Fitting a nanobody to a helical patch on a DUF3572 protein

How do you hold on to a mostly helical surface where greasy and polar groups sit side by side? That is the problem on this DUF3572 domain-containing protein from Kiloniellaceae. The site mixes tryptophan, leucine and phenylalanine with glutamines, glutamates and accessible backbone, so a binder has to cover the nonpolar parts without stranding polar groups that were content in water.

The target sequence, possibly one domain of the protein: MISEKEQAEQLAASALSWIAQDPDRLGRFLAICGVGPAEIRERVGDPAFMGGILDFLLAHEPDLIEFAEWAGVEPSFPMQIRPALPGGEDYHYS

The starting binder, a 120-residue nanobody: EVQLAESGGGLVEPGGSLRLSCAASGRTSSIGPMGWGRQAPGKQRELVATINIVDTTNYVDSVKGRFTISRDNAKNTVYLQMNSLKPEDTAVYYCNARVLARKGGYYDSWGQGTQVTVSS

Modelled complex:
Amino acid sequence: MISEKEQAEQLAASALSWIAQDPDRLGRFLAICGVGPAEIRERVGDPAFMGGILDFLLAHEPDLIEFAEWAGVEPSFPMQIRPALPGGEDYHYS
Amino acid sequence: EVQLAESGGGLVEPGGSLRLSCAASGRTSSIGPMGWGRQAPGKQRELVATINIVDTTNYVDSVKGRFTISRDNAKNTVYLQMNSLKPEDTAVYYCNARVLARKGGYYDSWGQGTQVTVSS
């Protein structure tokens, strides 16, 4: 059984792969995060950056639902696991 | 794209055990949930065990408590530990992966299968 931190990290890694498979989605992600494509490679292991990946999904319900369908998780799961990564307590979704 | 290679099938007596392995290669970063399906002669293929991207597992009732799916992400490999095998478990077992398509959406990828025969 993997920890909540490991679950959040695996979820974020899969979310990044999902974001990157669509150029428009990737462009929106990069603009929101204020990073370039090359910087993603340097940041991918950073738990705070991983939290930002989940925040991107949580801010756009259609993306969240589509991602969850592929990933095999409930649409509510990214919100539930977000606190396991830095910055999760300051982000509110209703 | 994604290739799935199963191994570990064979002939075993009732009550015995087998461990199946499935190694994934190719576009492995596009692989989400993985699983095992089986197809007995004259029957439709059924998905019997799955593991999602955060290692949550699901089983059909007929194998619960006897089969265990697990995943080694570093090796891109999924396993099926099959205990207390019954003649009813005789089937070709196929590895499954839900793979991101390059143009949006996803598709199921299946391996070539490995035969499991439970007979005295």
């Amino acid at each position: 059984m993997i920890s909540e931190k490991e679950q959040a990290e695996q979820l974020a890694a899969s979310a990044l792969s999902w974001i990157a498979q669509d150029p428009d989605r990737l462009g929106r992600f990069l603009a929101i995060c204020g990073v370039g494509p090359a910087e993603i490679r340097e940041r991918v292991g950073d738990p705070a950056f991983m939290g930002g990946i989940l925040d991107f999904l949580l801010a756009h319900e259609p993306d969240l639902i589509e991602f969850a369908e592929w990933a095999g998780v409930e649409p509510s799961f990214p919100m539930q696991i977000r606190p396991a990564l830095p910055g999760g307590e300051d982000y509110h979704y209703s | 794209e994604v290739q799935l290679a199963e191994s570990g099938g064979g002939l075993v007596e009732p009550g015995g055990s087998l461990r199946l392995s499935c190694a994934a290669s190719g576009r492995t970063s596009s692989i989400g949930p993985m699983g095992w399906g089986r197809q007995a002669p004259g029957k439709q293929r059924e998905l019997v065990a799955t593991i999602n991207i955060v290692d949550t597992t699901n089983y059909v009732d007929s194998v619960k408590g006897r089969f265990t799916i697990s995943r080694d992400n570093a090796k891109n490999t999924v396993y099926l530990q099959m205990n207390s095998l019954k003649p009813e478990d005789t089937a070709v077992y196929y590895c499954n992966a839900r793979v991101l398509a390059r143009k949006g959406g996803y598709y199921d990828s299946w391996g070539q299968g490995t035969q499991v025969t439970v007979s005295s």

All structures and binding effects here are computed predictions, not bench measurements. Numbering runs sequentially along each chain and follows no antibody scheme.

In the starting model, the binder's CDR1 reaches target Ser17, Gln21, Trp70 and Ala71. CDR2 covers target Ile2, Gln7, Leu11, Ala71, Gly72 and Phe77, while CDR3 meets target Trp18, Gln21, Glu69 and Trp70. Mutations are always in the binder, and each mutant is built on and compared with the best design so far, which I call the baseline.

The first mutant combines Asp55 to Glu in CDR2 with Leu100 to Glu in CDR3. Asp55 rests against target Ile2, and Leu100 against target Trp18, Gln21 and Trp70. Checked in silico, the pair looks like a major downgrade. No reliable binding pose emerges, so there are no new contacts to read. Putting a carboxylate beside two tryptophans probably carries a desolvation cost, but the longer acid at 55 could also contribute.

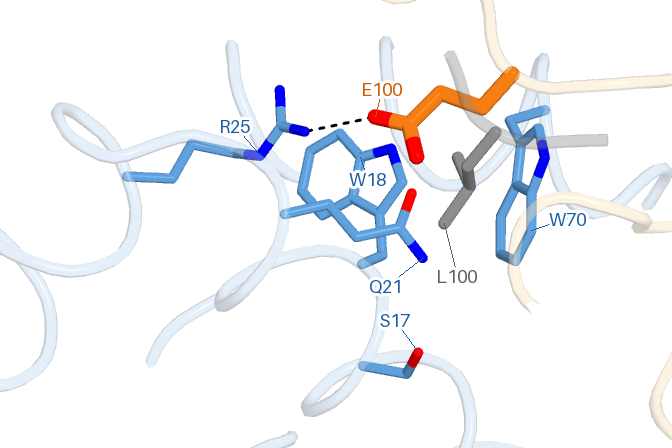
Leu100 to Glu near target Trp18, Gln21 and Trp70, with the old side chain in gray, the new one in orange and target residues in blue. In every panel, a dashed line is a polar contact in that particular model; only those that persist from model to model count as bonds in the text.

Next come Gly32 to Thr in CDR1 and Val54 to Ala in CDR2. Gly32 only grazes target Trp70, whereas Val54 nestles against target Gln7, Leu11 and Phe77. This complex is predicted to bind far less tightly than the baseline, and its geometry is uncertain. Alanine would cover less of the hydrophobic patch, and threonine adds a branched side chain where there was none. Either could be responsible.

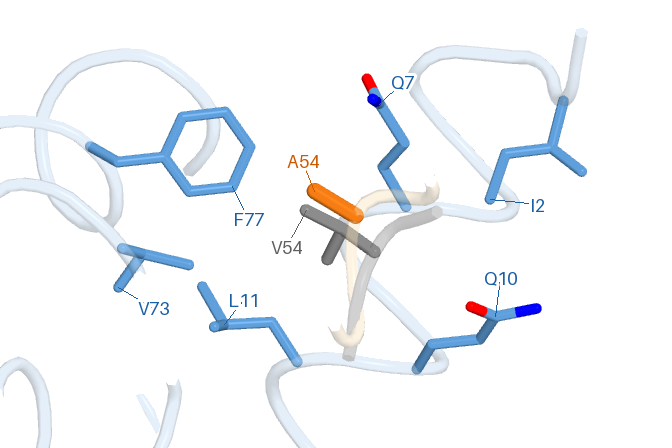
Val54 to Ala, overlaid on the baseline pose near target Gln7, Leu11 and Phe77.

Another mutant pairs Ser29 to Leu in CDR1 with Val54 to Phe. Ser29 hydrogen-bonds through its backbone to target Ser17, and Val54 sits on the patch just described. What follows for predicted binding is severe impairment, with no trustworthy placement of the nanobody. A phenyl ring may be too big for the space by target Leu11 and Phe77, or leucine may disturb CDR1.

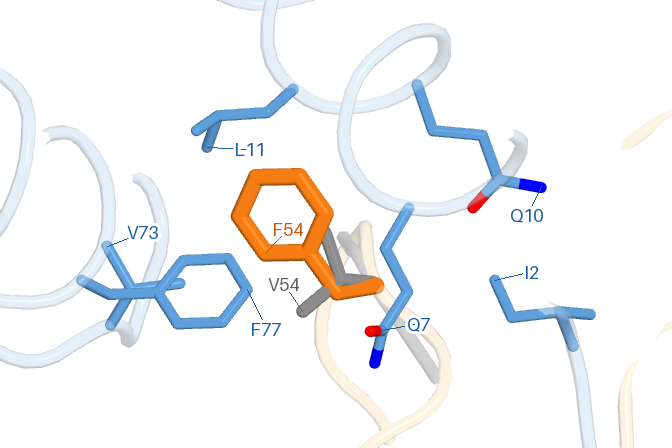
Val54 to Phe, superimposed on the baseline pose beside target Gln7, Leu11 and Phe77.

Now take Pro33 to Leu in CDR1 together with Ile53 to Met in CDR2. Pro33 lies against target Trp70 and Ala71, and Ile53 against target Leu11 and Ala71. Predicted affinity stands far below that of the baseline, and the model cannot settle on a pose. Both replacements are hydrophobic, which suggests that shape matters around target Ala71, though the two effects cannot be separated.

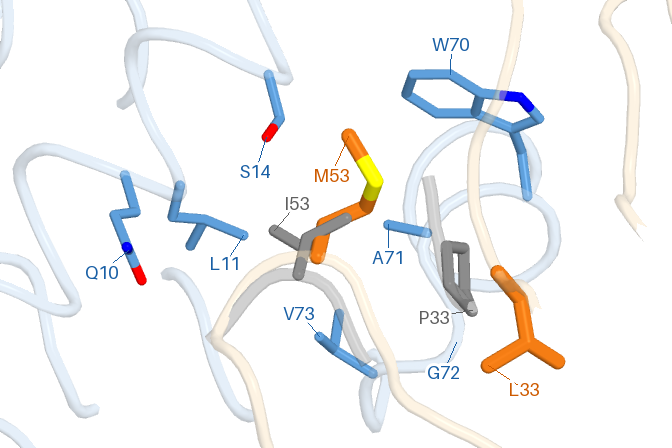
Pro33 to Leu and Ile53 to Met, with target Leu11, Trp70 and Ala71.

Ser30 to Asp changes a CDR1 residue that hydrogen-bonds to target Gln21. The modelled grip on the target loosens. Asp30 still bonds to Gln21, so the contacts do not explain the loss. Possibly the charged group costs more to desolvate and gets nothing extra from a neutral partner.

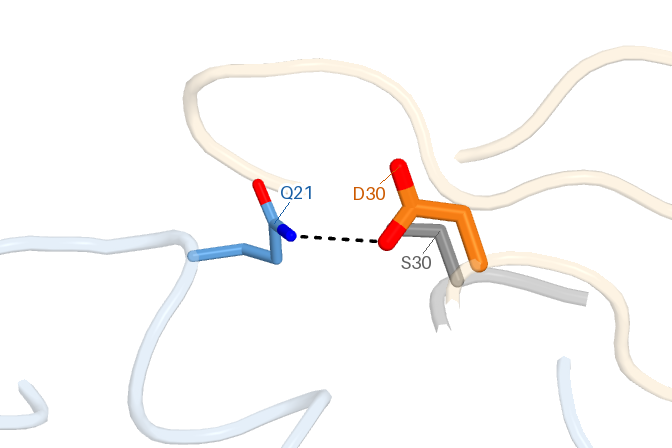
Ser30 to Asp beside target Gln21.

The next mutant carries Pro33 to Arg and, in CDR3, Ala101 to Arg. Pro33 contacts target Trp70 and Ala71, while Ala101 just brushes target Gln21. In silico this looks like an upgrade, and both mutations enter the baseline. Arg33 makes a backbone-to-backbone hydrogen bond with target Trp70 and leans on target Gly72, while Arg101 remains marginal. New bonds also run from the binder's backbone at Ser30 to target Trp70, at Ile53 to the backbone of target Ala71, and at Gly105 to target Glu66.

Proline has no backbone NH to donate, so replacing it may let the loop seat more closely. That cannot be the whole story, since the mutant containing Leu33 also had that NH, and neither arginine is tested on its own.

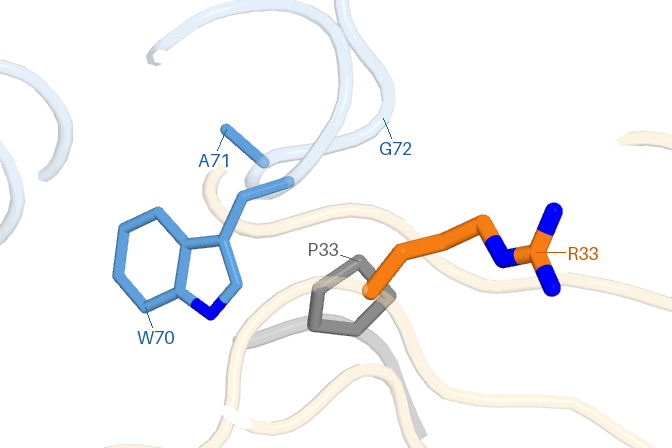
Pro33 to Arg alongside target Trp70, Ala71 and Gly72.

Gly104 to Arg alters a CDR3 position that has only slight contact with target Glu66. The resulting complex is predicted to bind about as tightly as the baseline, so the glycine stays. Arg104 forms salt bridges with target Asp63 and Glu66, but it also comes close to target Arg25. That repulsion, along with the cost of pinning down a flexible side chain, may cancel the attraction.

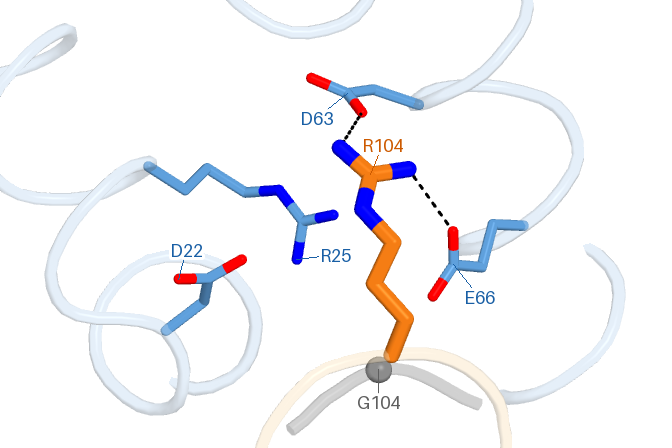
Gly104 to Arg among target Arg25, Asp63 and Glu66.

Gly32 to Ile, made alone, changes the CDR1 glycine that skims target Trp70. The computed consequence is a large impairment of binding, and no dependable pose is found. I suspect there is no room for a branched side chain here, or that the loop needs backbone angles that come easily only to glycine.

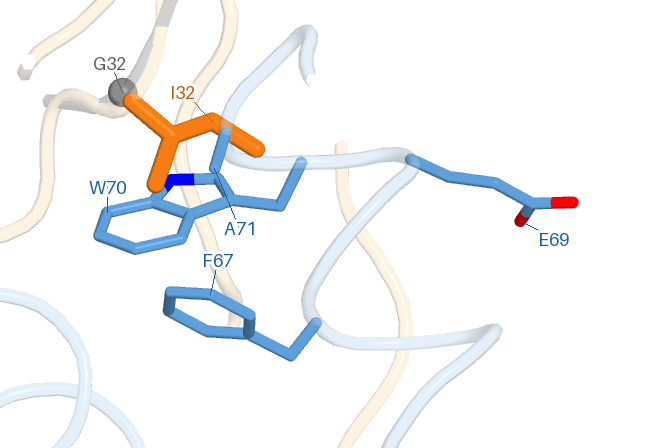
Gly32 to Ile, placed on the baseline pose near target Phe67, Trp70 and Ala71.

Arg33 to Trp replaces the residue that shares a backbone hydrogen bond with target Trp70 and touches target Gly72. Predicted affinity lands well below the baseline's, and Arg33 is retained. Trp33 keeps that bond, adds one to the backbone of target Glu69 and contacts target Ala71 and Gly72. Elsewhere, binder Ser29 gains a bond to target Gln21, and binder Ile53 and Val54 reach target Gln10.

However, binder Arg98 loses its backbone bond to target Trp70, and binder Tyr106 comes away from the same residue. The bulky indole seems to win local contacts at the expense of CDR3's hold.

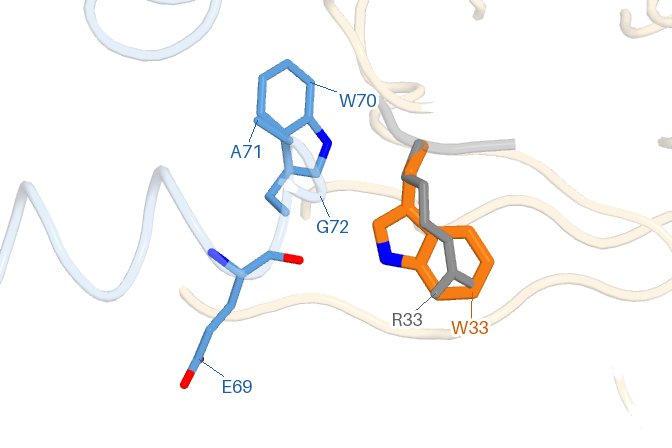
Arg33 to Trp next to target Glu69, Trp70, Ala71 and Gly72.

Gly32 to Trp puts an aromatic ring at the position that lightly touches target Trp70. The predicted grip loosens drastically, and the binder has no well-defined placement. Stacking one tryptophan on another is appealing on paper, but it needs space that this loop apparently lacks.

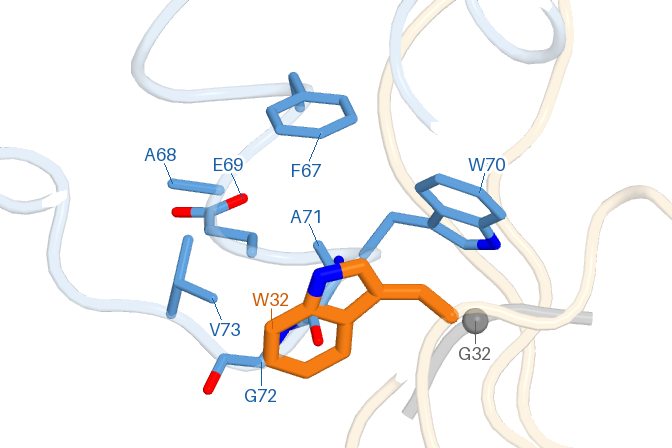
Gly32 to Trp, overlaid on the baseline pose by target Phe67, Glu69, Trp70 and Ala71.

Gly32 to Met offers a flexible, unbranched side chain at that same glancing contact with target Trp70. Checked computationally, it looks like a big downgrade, again without a credible pose. With branched, aromatic and flexible replacements all faring badly, the simplest inference is that glycine's tiny size or backbone freedom is what counts.

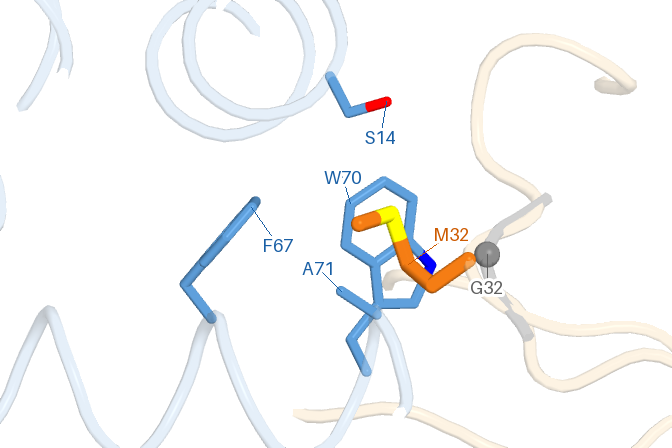
Gly32 to Met, superimposed on the baseline pose near target Phe67, Trp70 and Ala71.

Arg98 to Met is a CDR3 mutation. The arginine hydrogen-bonds to the backbone of target Glu69, lies against target Glu69 and Trp70, and bonds to Trp70 through its own backbone. The mutant complex is expected to bind much less tightly than the baseline. Met98 preserves the interactions with Trp70 but loses those with Glu69. New contacts from binder Ser29 to target Gln21 and from binder Tyr106 to target Glu66 do not compensate. Methionine can mimic arginine's greasy stem, so the missing piece is probably the positive, hydrogen-bonding guanidinium group.

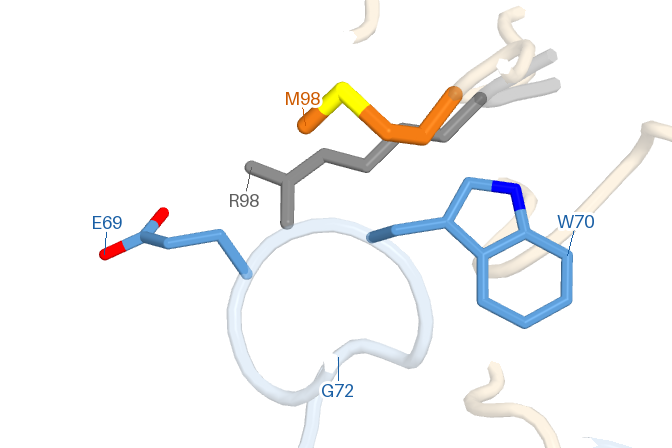
Arg98 to Met with target Glu69, Trp70 and Gly72.

Ile53 to Val removes one carbon from a CDR2 residue that now contacts target Ser14 and Ala71 and pairs with the backbone of Ala71. What follows in the prediction is enhanced binding, and Val53 joins the baseline. Its own contacts match isoleucine's, but binder Val54 now rests on target Gln10 and binder Asp55 hydrogen-bonds to it. The shorter side chain, still beta-branched, may let the whole loop settle closer.

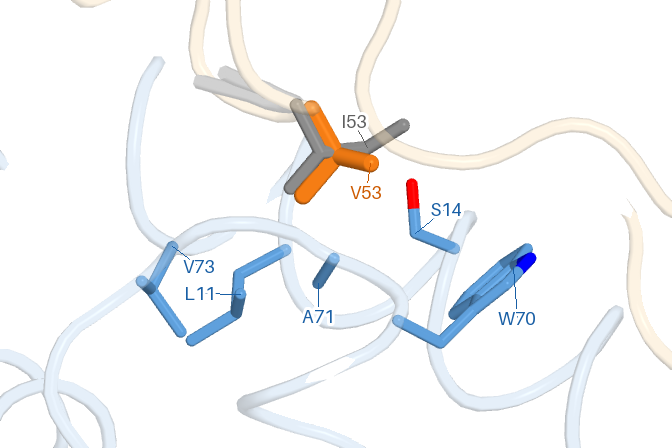
Ile53 to Val near target Leu11, Ser14 and Ala71.

Gly104 to His revisits the CDR3 position on the fringe of target Glu66. Computed affinity stands roughly level with the baseline, and the mutation is not kept. His104 hardly engages Glu66 either, although binder Arg98 picks up contact with target Glu69. Since arginine and histidine are both tolerated, this position probably has room to spare.

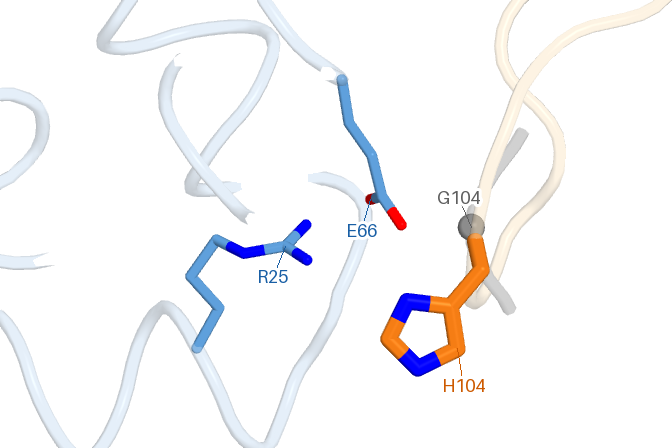
Gly104 to His near target Arg25 and Glu66.

Arg102 to Ser shortens a CDR3 residue that makes only faint contact with target Gln21 and Asp22. The modelled grip neither tightens nor loosens appreciably, so the baseline is unchanged. Ser102 is similarly peripheral, brushing those residues and target Pro23, and the bond from binder Asp55 to target Gln10 disappears. Neither that bond nor the charge at 102 appears to be essential.

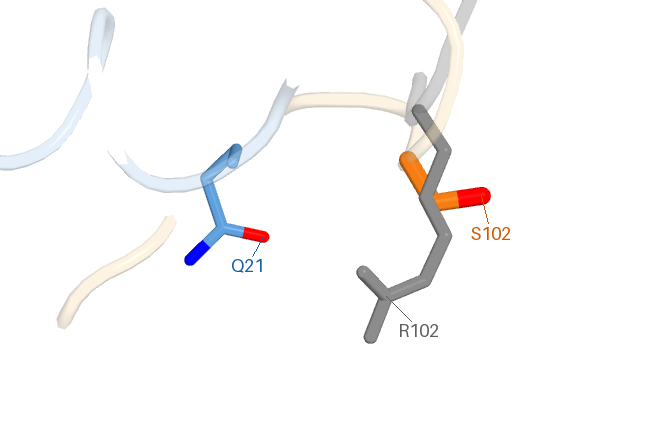
Arg102 to Ser beside target Gln21.

Arg98 to Met is now made on the baseline containing Val53, where the arginine still bonds to the backbone of target Glu69 and engages target Trp70. In silico it looks like a steep downgrade. Met98 stays on Trp70 but gives up the Glu69 bond. Binder Tyr106 leaves Trp70 for target Glu66 and Glu69, and binder Arg27 loses a bond to target Gln21. The loss of the Glu69 bond on both backgrounds strengthens the case for the guanidinium group.

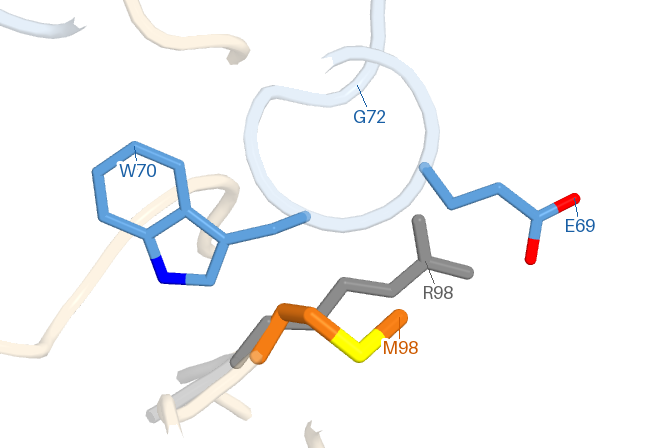
Arg98 to Met in the Val53 background, with target Glu69, Trp70 and Gly72.

Leu100 to Pro changes the CDR3 residue lying against target Trp18, Gln21 and Trp70. This complex is predicted to bind more tightly than the baseline, and the proline is carried forward. Pro100 keeps Gln21 and Trp70 but lets go of Trp18. Meanwhile binder Ser30 gains contact with target Gln21, Val53 with target Trp70, and Arg98 with target Glu69. A compact nonpolar ring may stiffen CDR3 and allow the neighbouring loops a closer approach.

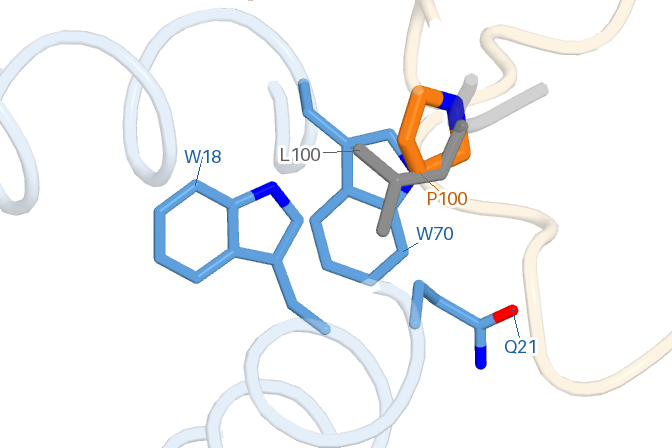
Leu100 to Pro with target Trp18, Gln21 and Trp70.

That mutant is the best design overall, carrying Pro33 to Arg, Ile53 to Val, Leu100 to Pro and Ala101 to Arg. It is predicted to bind far better than the starting nanobody, and its interface is modelled with confidence.

The final sequence: EVQLAESGGGLVEPGGSLRLSCAASGRTSSIGRMGWGRQAPGKQRELVATINVVDTTNYVDSVKGRFTISRDNAKNTVYLQMNSLKPEDTAVYYCNARVPRRKGGYYDSWGQGTQVTVSS

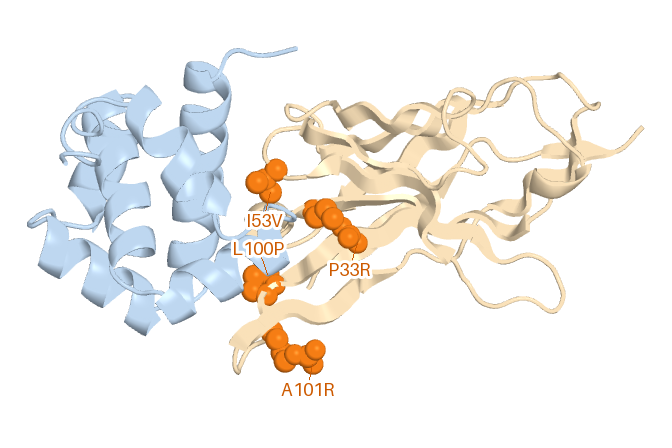
The final complex, with the target in pale blue, the binder in pale orange and side chains that differ from the start as orange spheres.

So what does this target want? The predictions favor a close fit of all three loops around target Glu69 to Gly72, with Trp70 at the centre and much of the hydrogen bonding involving backbone. On the binder, that means glycine at 32, arginine at 98 to reach the Glu69 backbone, and compact nonpolar residues at 53 and 100, where valine and proline do best. Arginine is favored at 33, with the caveat that it arrived together with Arg101.

Around that core, the final model has binder Asn52 bonding to target Gly72, Val54 covering target Leu11 and Phe77, and Tyr106 lying on target Glu69 and Trp70. Binder Arg27, Ser29 and Ser30 attend to target Gln21. Val54 is sensible to keep, although its replacements were tested only in pairs.

The predictions argue against bulk at binder position 32, tryptophan at 33, methionine at 98, aspartate at 30 and, less certainly, glutamate at 100. Positions 102 and 104 accept the changes tried but return little, even when new salt bridges form. On this surface, a slightly smaller side chain that lets the loops seat well tends to be predicted to do more than a large one that adds contacts of its own.